The target is a hemerythrin domain-containing protein from Oxalobacteraceae.

Target sequence: MATDKEAGAFPVDQPVKALIRDHDMVRALADRYLDSDSPEVKKQAGTQILQALHMHSRLEESIFYPAVRSIDPSLVGRFEQDHLHVDDLLATLDGMSLDDAHSDDLMRELISAVSAHIQEEESALFPRIEGAGIDMTAIGLQMQSFEANLVHTQAQISDGSIRRR

Starting binder sequence: NEKKFYKKMSKINNKMFRDILKNVIKYREKKKSGDSGVTKIILEILRSLKEVAGKVKLEEAKEFIDFLIKELSQ

Backbone model:
């Protein structure tokens, strides 16, 4: 169980607030990672960061970015490039135990890149969305459906006793 | 009618599926009939939810989703 988020737990016409809740969760996990000297806490928080970012990045790429691209295609394209860099770090970290100095260096690089990316989304893109004439409820429905797939698929995959594929 | 859909939906033993499907029905009702873009979005959502319902063996959700897909395909 990588996240505490329940699919459909946000007002369907407020998808931007749902993304900010994801950002808040990632920021809180990053703080927990950075503030602790306990290897166990760092490993737990780090694992949760990786899982949250995998899910959040797919949501943005599959649903959110296509829906809002017309506002500023160049800016959204730059955010998609940020995701490529973040995904490279995630792929490397996915194969690690998150319990040594090398993984700590990479986790710090990941947290720095994600924090800058999130800040730019919230300052440069999100404020421009409400007035853009975009069907926010459609985005919200698509996000809720996408999250339902992730929640039930991830829960079933993580509990191998229920799913045998 | 809406009451018929809600009654069928209430038999789904999963709050998340009930809440999302309720939102789908409300969205369709707020949009004009025959909007192909709206219909395409709804069908994509319903197909995705049906796949998940199948994986978690939530038969009432699958049946209701099939009912909705059939209604939209007419």
């Amino acid at each position: 169980m990588a996240t505490d988020k329940e699919a459909g737990a946000f007002p369907v016409d407020q998808p931007v607030k749902a993304l900010i809740r994801d950002h808040d969760m990632v920021r809180a996990l990053a703080d927990r990672y950075l503030d602790s000297d306990s290897p166990e806490v760092k490993k737990q928080a780090g694992t949760q960061i990786l899982q949250a970012l995998h899910m959040h990045s797919r949501l943005e790429e599959s649903i959110f970015y296509p829906a809002v691209r017309s506002i500023d295609p160049s800016l959204v394209g730059r955010f998609e490039q940020d995701h490529l860099h973040v995904d490279d770090l995630l792929a490397t970290l996915d194969g690690m135990s998150l319990d040594d100095a090398h993984s700590d260096d990479l986790m710090r690089e990941l947290i720095s890149a994600v924090s800058a990316h999130i800040q730019e989304e919230e300052s440069a893109l999100f404020p421009r969305i409400e007035g853009a004439g975009i069907d926010m409820t459609a985005i919200g429905l698509q996000m809720q459906s996408f999250e339902a797939n992730l929640v039930h698929t991830q829960a079933q995959i993580s509990d191998g006793s229920i799913r045998r594929r | 009618n809406e009451k018929k859909f809600y009654k069928k939906m209430s038999k789904i033993n999963n709050k998340m599926f009930r809440d999302i499907l309720k939102n789908v029905i409300k969205y369709r009702e707020k949009k004009k009939s025959g909007d192909s873009g709206v219909t395409k979005i709804i069908l994509e959502i319903l197909r995705s939810l049906k796949e998940v319902a199948g994986k978690v063996k939530l038969e009432e959700a699958k049946e209701f989703i099939d009912f909705l897909i059939k209604e939209l395909s007419q």

All structures here are computed, and the effects on binding are estimates that no experiment has tested.

## Trial 1: Four scattered sites

What does Asn1Ser/Ile41Asn/Ile45Ala/Leu58Ala do to the starting binder? It is expected to hurt binding. On the binder's third helix, Asn41 rests against target Ala138, while Ala45 keeps contact with target Leu141 but loses Gln142. Positions 1 and 58 lie off the interface. New hydrogen bonds appear, but evidently do not make up for the combined changes. The starting design remains the parent.

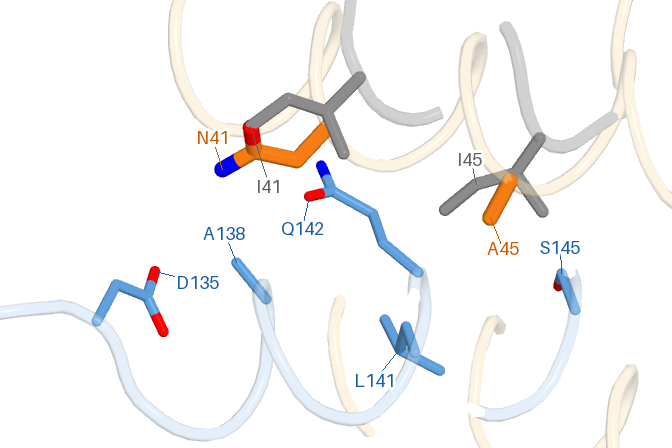
Ile45Ala and Ile41Asn near target Ala138, Leu141 and Gln142, with old side chains gray, new ones orange and target residues blue. These views use one predicted model apiece and draw its polar contacts as dashes; the text follows the consensus of the predictions, so the two can differ.

## Trial 2: Moving an aromatic ring

How does Tyr27Leu/Val52Phe fare? The calculation strongly disfavors it, and finds no reliable binding arrangement. In the parent, Tyr27 on the second helix hydrogen-bonds to target Asp135 and lies against Thr137, Ala138 and Leu141. Leucine cannot make that bond, and phenylalanine may be too large for Val52's place beside target Asn149 and His152.

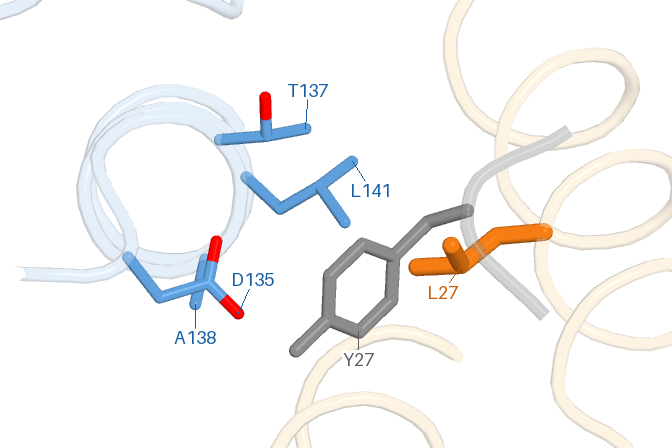
Tyr27Leu overlaid on the parent's pose, near target Asp135, Thr137, Ala138 and Leu141.

## Trial 3: Larger relatives

What about Asn23Gln/Leu49Phe? Binding is predicted to be badly impaired, with no trustworthy complex. Binder Asn23 touches target Val12 and hydrogen-bonds to Gln144, while binder Leu49 sits against target Ser145. Either enlargement could spoil a close fit.

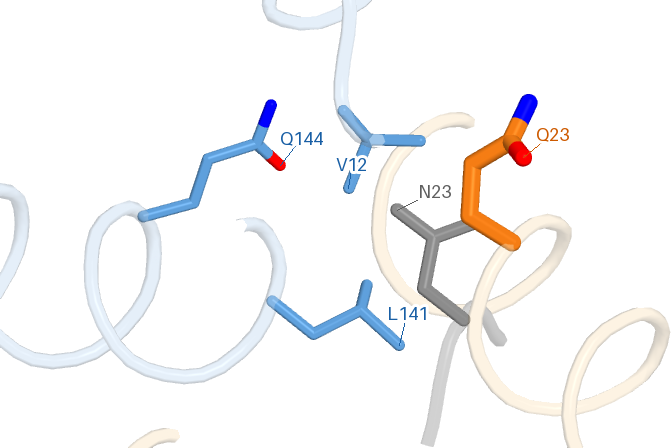
Asn23Gln beside target Val12, Leu141 and Gln144.

## Trial 4: Mostly around a histidine

Does Met16Glu/Thr39Ile/Val52Gly/Lys55Ala help or hurt? It is expected to help. Binder Met16 lay against target Ala7, Ala148 and His152, whereas Glu16 hydrogen-bonds to that histidine, a natural partner for a carboxylate. Gly52 only grazes the target, Ala55 gains contact with target His152 and Thr153, and Ile39 stays clear.

Binder Ser48 and Glu51 also gain hydrogen bonds to target Asn149. Smaller side chains may let the helix settle closer, though no single substitution can be credited. All four enter the new parent.

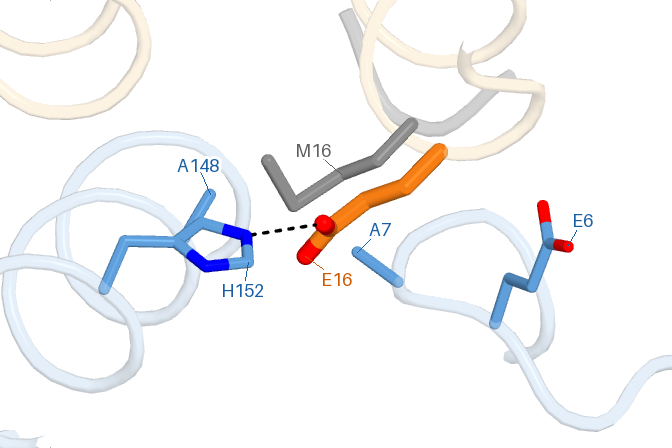
Met16Glu among target Glu6, Ala7, Ala148 and His152.

## Trial 5: Two hydroxyls

What happens with Ile45Thr/Leu49Ser? It is expected to hurt greatly, and the binder's placement becomes uncertain. The parent's Ile45 meets target Leu141 and Gln142, and its Leu49 meets target Ser145. Two small polar replacements may leave too little hydrophobic surface on this helix.

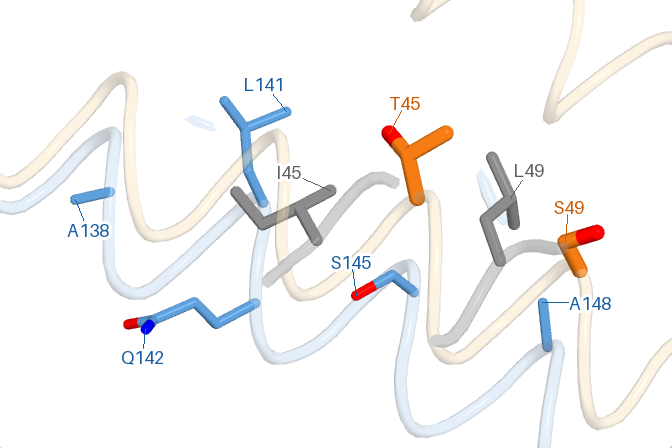
Leu49Ser and Ile45Thr overlaid on the parent's pose, near target Leu141, Gln142 and Ser145.

## Trial 6: Tryptophan and aspartate

Where does Glu16Trp/Ile45Asp lead? The pair is heavily disfavored by the calculation, which settles on no dependable complex. Tryptophan removes the carboxylate that bonds to target His152, and aspartate would put a charge beside hydrophobic target Leu141. Either could be costly.

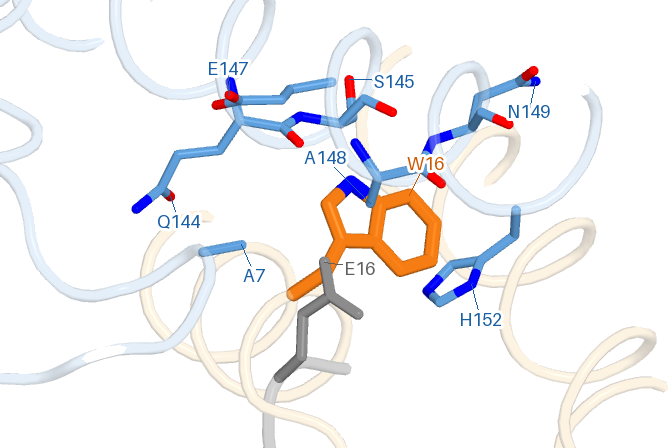
Glu16Trp overlaid on the parent's pose, near target Ala7, Ala148 and His152.

## Trial 7: Acid to base

How does Glu16Lys/Val24Leu compare with the parent? It is predicted to impair binding. Binder Lys16 leans on target Ala148 without bonding to His152, while binder Leu24 touches target Leu141 just as valine did. Binder Glu51 also loses target Asn149, and binder Ala55 loses target His152. The charge reversal seems the likelier cause, though it is not tested alone.

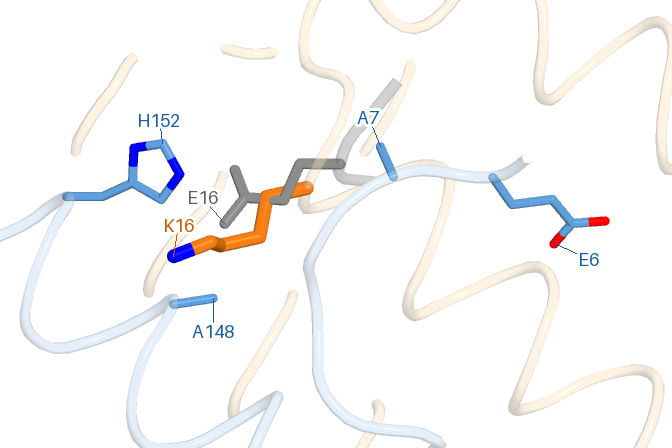
Glu16Lys near target Ala7, Ala148 and His152.

## Trial 8: A charge and a size change

What is the effect of Lys26Glu/Ile45Ala? The calculation favors it. Position 26 has no lasting target contact either way. Ala45 only brushes target Leu141 and Ser145, but binder Ile41 now packs against target Gln142, and binder Ser48 against target Ser145. Removing bulk may let these neighbors approach, although Glu26 could contribute indirectly.

Both substitutions join the parent. Ala45 also appeared in trial 1, so that setback may have come from its companions.

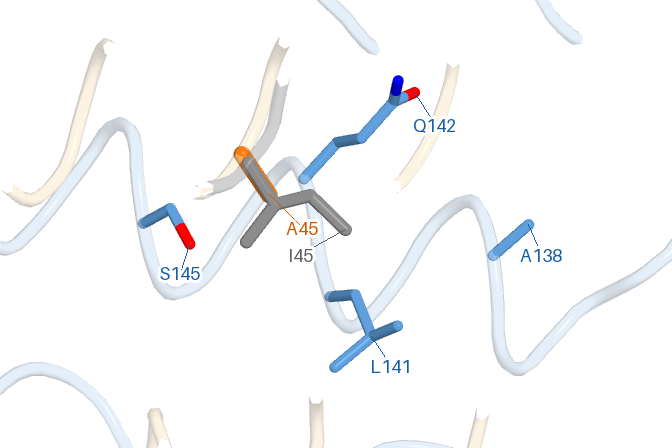
Ile45Ala facing target Ala138, Leu141, Gln142 and Ser145.

## Trial 9: Added carbon

What comes of Val24Ile/Ser48Leu? A large loss of binding is predicted, with no convincing docked structure. The parent's Ser48 hydrogen-bonds to target Asn149 and the backbone of Ser145, and leucine has no hydroxyl to offer. That seems more drastic than enlarging binder Val24 beside target Leu141.

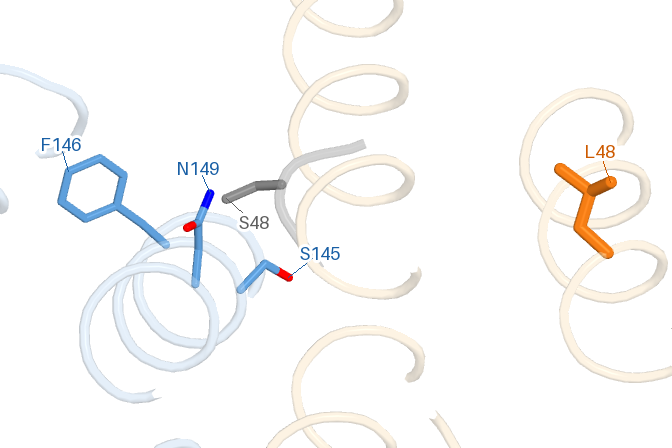
Ser48Leu overlaid on the parent's pose, near target Ser145, Phe146 and Asn149.

## Trial 10: Changes across the fold

And Lys32Pro/Ser48Leu/Gly54Glu/Ile69Met? This set is expected to hurt severely, leaving the binding mode unresolved. Of the four binder positions, only 48 steadily touches the target in the parent. Suspicion again falls on its hydroxyl, though the other substitutions could disturb the fold.

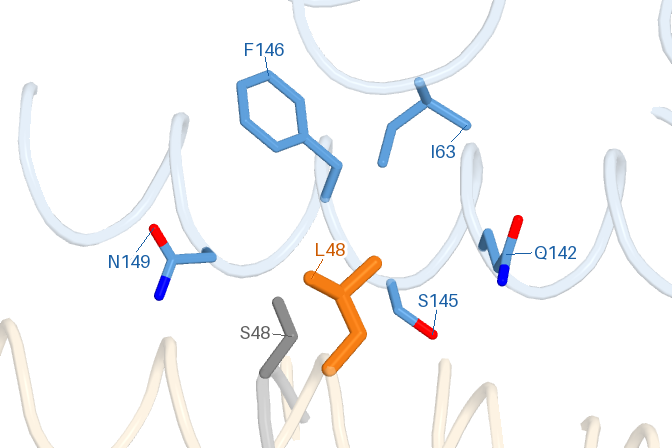
Ser48Leu near target Gln142, Ser145, Phe146 and Asn149.

## Trial 11: Trading polarity

Does Ile41Asn/Ser48Leu shift the prediction? It is predicted to impair binding substantially. Binder Leu48 lies against target Ser145 and Phe146, but serine's hydrogen bonds are gone. Binder Asn41 keeps target Ala138 and hydrogen-bonds to Gln142, while binder Glu16 loses its packing against target Ala7. The new contacts apparently cannot replace the old.

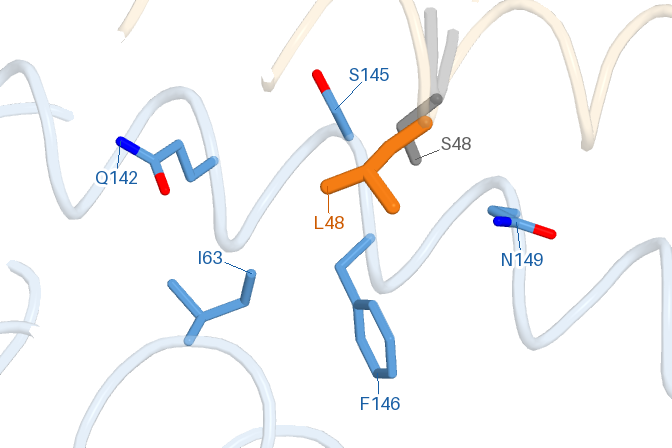
Ser48Leu beside target Ser145, Phe146 and Asn149.

## Trial 12: Both contact helices

How is Tyr27His/Ile41Trp/Ser48Ile/Glu51Asn judged? It is strongly disfavored by the calculation, and cannot be placed with confidence. The binder's hydrogen bonds to target Asp135, Ser145 and Asn149 are all at risk, and tryptophan adds bulk beside target Ala138 and Gln142. The individual costs cannot be separated.

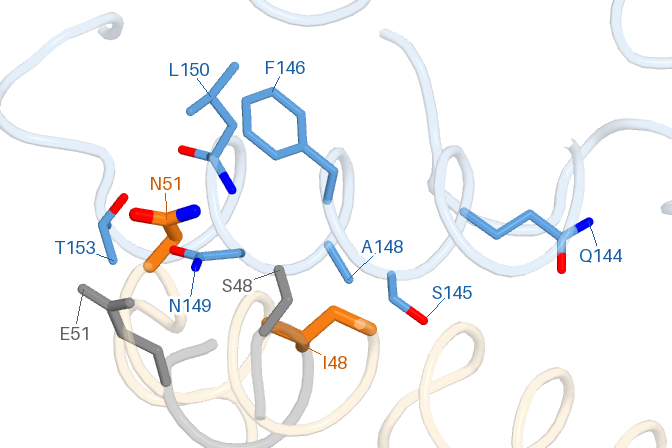
Ser48Ile and Glu51Asn overlaid on the parent's pose, near target Ser145, Asn149 and Thr153.

## Trial 13: Opposite ends of the interface

What does Lys31Glu/Ala55Met change? It is expected to hurt a great deal. Binder Lys31 formed a salt bridge with target Asp135, and glutamate puts two negative charges together instead. Binder Met55 reaches target Gln156 but gives up alanine's contacts with His152 and Thr153. Repulsion and a poorer fit may both contribute.

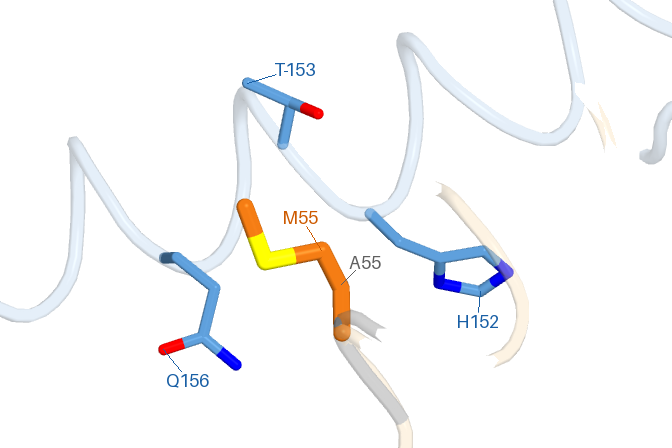
Ala55Met near target His152, Thr153 and Gln156.

## Trial 14: The terminus and position 41

What about Asn1Ser/Ile41Asn? The calculation disfavors it by a wide margin. Binder residue 1 stays off the target, so this nearly isolates position 41. Asn41 hydrogen-bonds to target Gln142 but leaves Ala138, and binder Glu16 again loses its packing against target Ala7. Isoleucine's hydrophobic fit appears to be worth more than the hydrogen bond.

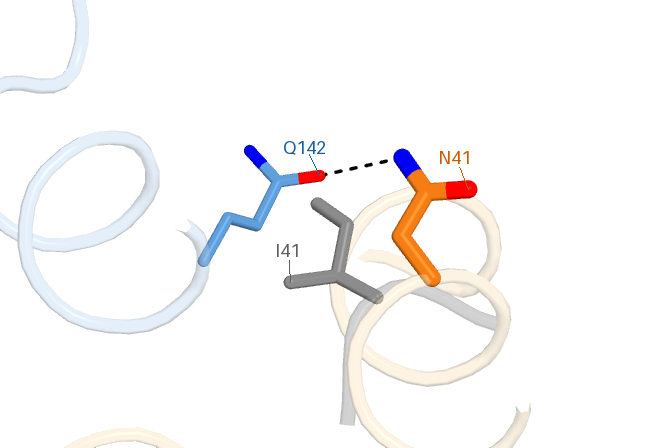
Ile41Asn beside target Gln142, with the old binder overlaid on the new pose.

## Trial 15: Position 41 and the last helix

How does Ile41Asn/Leu68Phe turn out? Sharply impaired binding is predicted, and no reliable complex emerges. Binder Leu68 has no steady target contact, so phenylalanine would probably act through the fold. Losing Ile41's fit against target Ala138 and Gln142 could be enough, as trial 14 suggests.

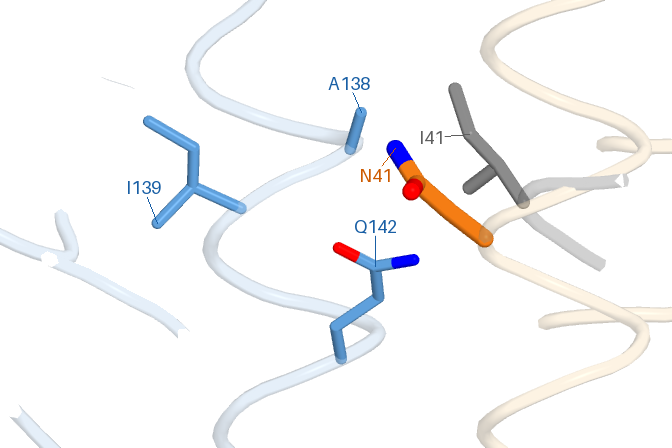
Ile41Asn overlaid on the parent's pose, near target Ala138, Ile139 and Gln142.

## Trial 16: Mainly the second helix

What follows from Glu16Gln/Ile20Ala/Tyr27Lys/Glu51Lys? The set is expected to hurt badly, with the binder's position left in doubt. It removes the carboxylates facing target His152 and Asn149, trims Ile20 where it meets target Ala7 and Gln144, and discards the Tyr27 ring. Lysine could pair with target Asp135, but is unlikely to reproduce that ring's broad packing.

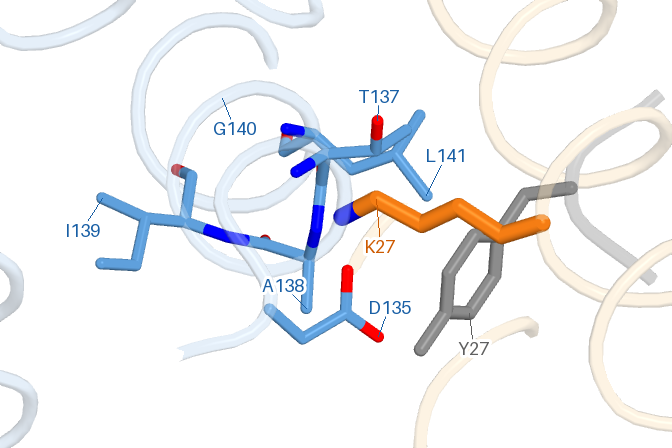
Tyr27Lys overlaid on the parent's pose, near target Asp135, Thr137, Ala138 and Leu141.

## Trial 17: Serine and threonine

What does Phe17Ser/Val56Thr do? It is predicted to impair binding markedly, and yields no credible docking. Both original binder side chains press against target His152. Polar replacements probably strip away its hydrophobic cover, and may also loosen the binder's core.

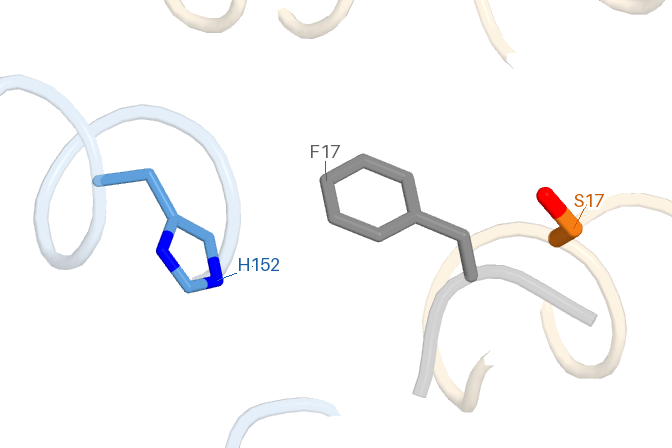
Phe17Ser overlaid on the parent's pose, beside target His152.

## Trial 18: Two rings and two close relatives

How does Asn23Phe/Ile41Leu/Ala45Tyr/Glu51Gln perform? The calculation weighs heavily against it and gives no firm placement. Phenylalanine cannot keep Asn23's hydrogen bond to target Gln144, and tyrosine may crowd target Leu141 and Ser145. The milder substitutions, facing target Ala138 and Asn149, cannot be judged separately.

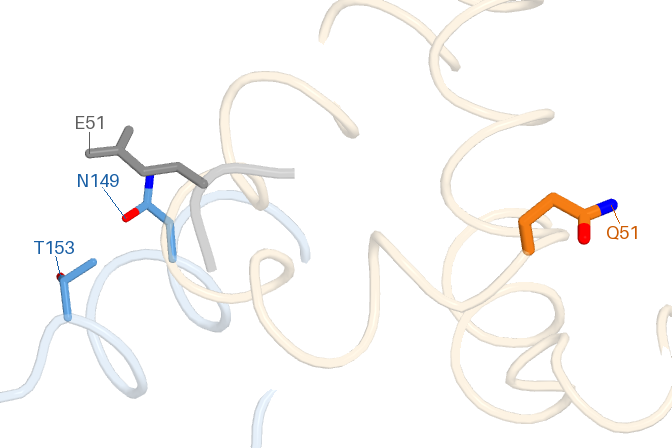
Glu51Gln overlaid on the parent's pose, near target Asn149 and Thr153.

## What this target wants

The best design comes from trial 8 and carries Met16Glu/Lys26Glu/Thr39Ile/Ile45Ala/Val52Gly/Lys55Ala. It is predicted to bind far better than the starting design, through a confidently modeled interface.

Final binder sequence: NEKKFYKKMSKINNKEFRDILKNVIEYREKKKSGDSGVIKIILEALRSLKEGAGAVKLEEAKEFIDFLIKELSQ

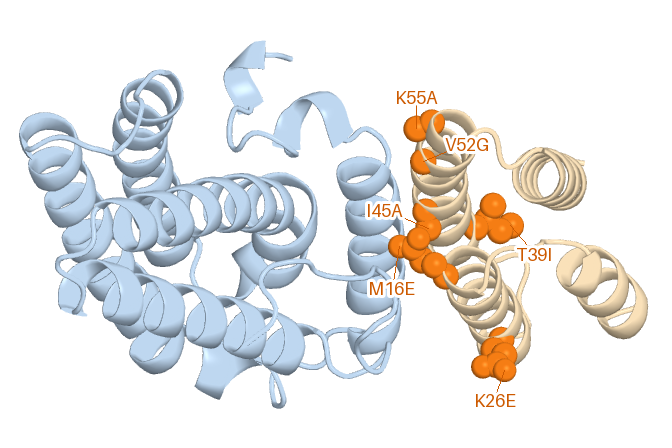
The final complex, with the target pale blue, the binder pale orange and side chains that differ from the start as orange spheres.

Most substitutions came in groups, so single-position preferences are inferences. On the binder's second helix, the predictions favor Tyr27 and positively charged Lys31 at target Asp135, Asn23 at target Gln144, and acidic Glu16 at target His152. They also favor keeping hydrophobic Phe17, Ile20 and Val24 against target His152, Ala7 and Leu141, respectively.

On the third helix, they favor hydrophobic Ile41, Leu49 and Val56, with small residues at 45, 52 and 55. Ser48 and Glu51 supply hydrogen bonds to target Asn149, and Glu44 adds one to target Gln142.

The predictions argue against reversing the charge at binder position 16 or 31, putting asparagine at 41, replacing Ser48 with a bulky hydrophobic residue, or giving up Tyr27. Overall, they favor two closely fitted helices, with small side chains leaving room for their neighbors' hydrogen bonds and packing.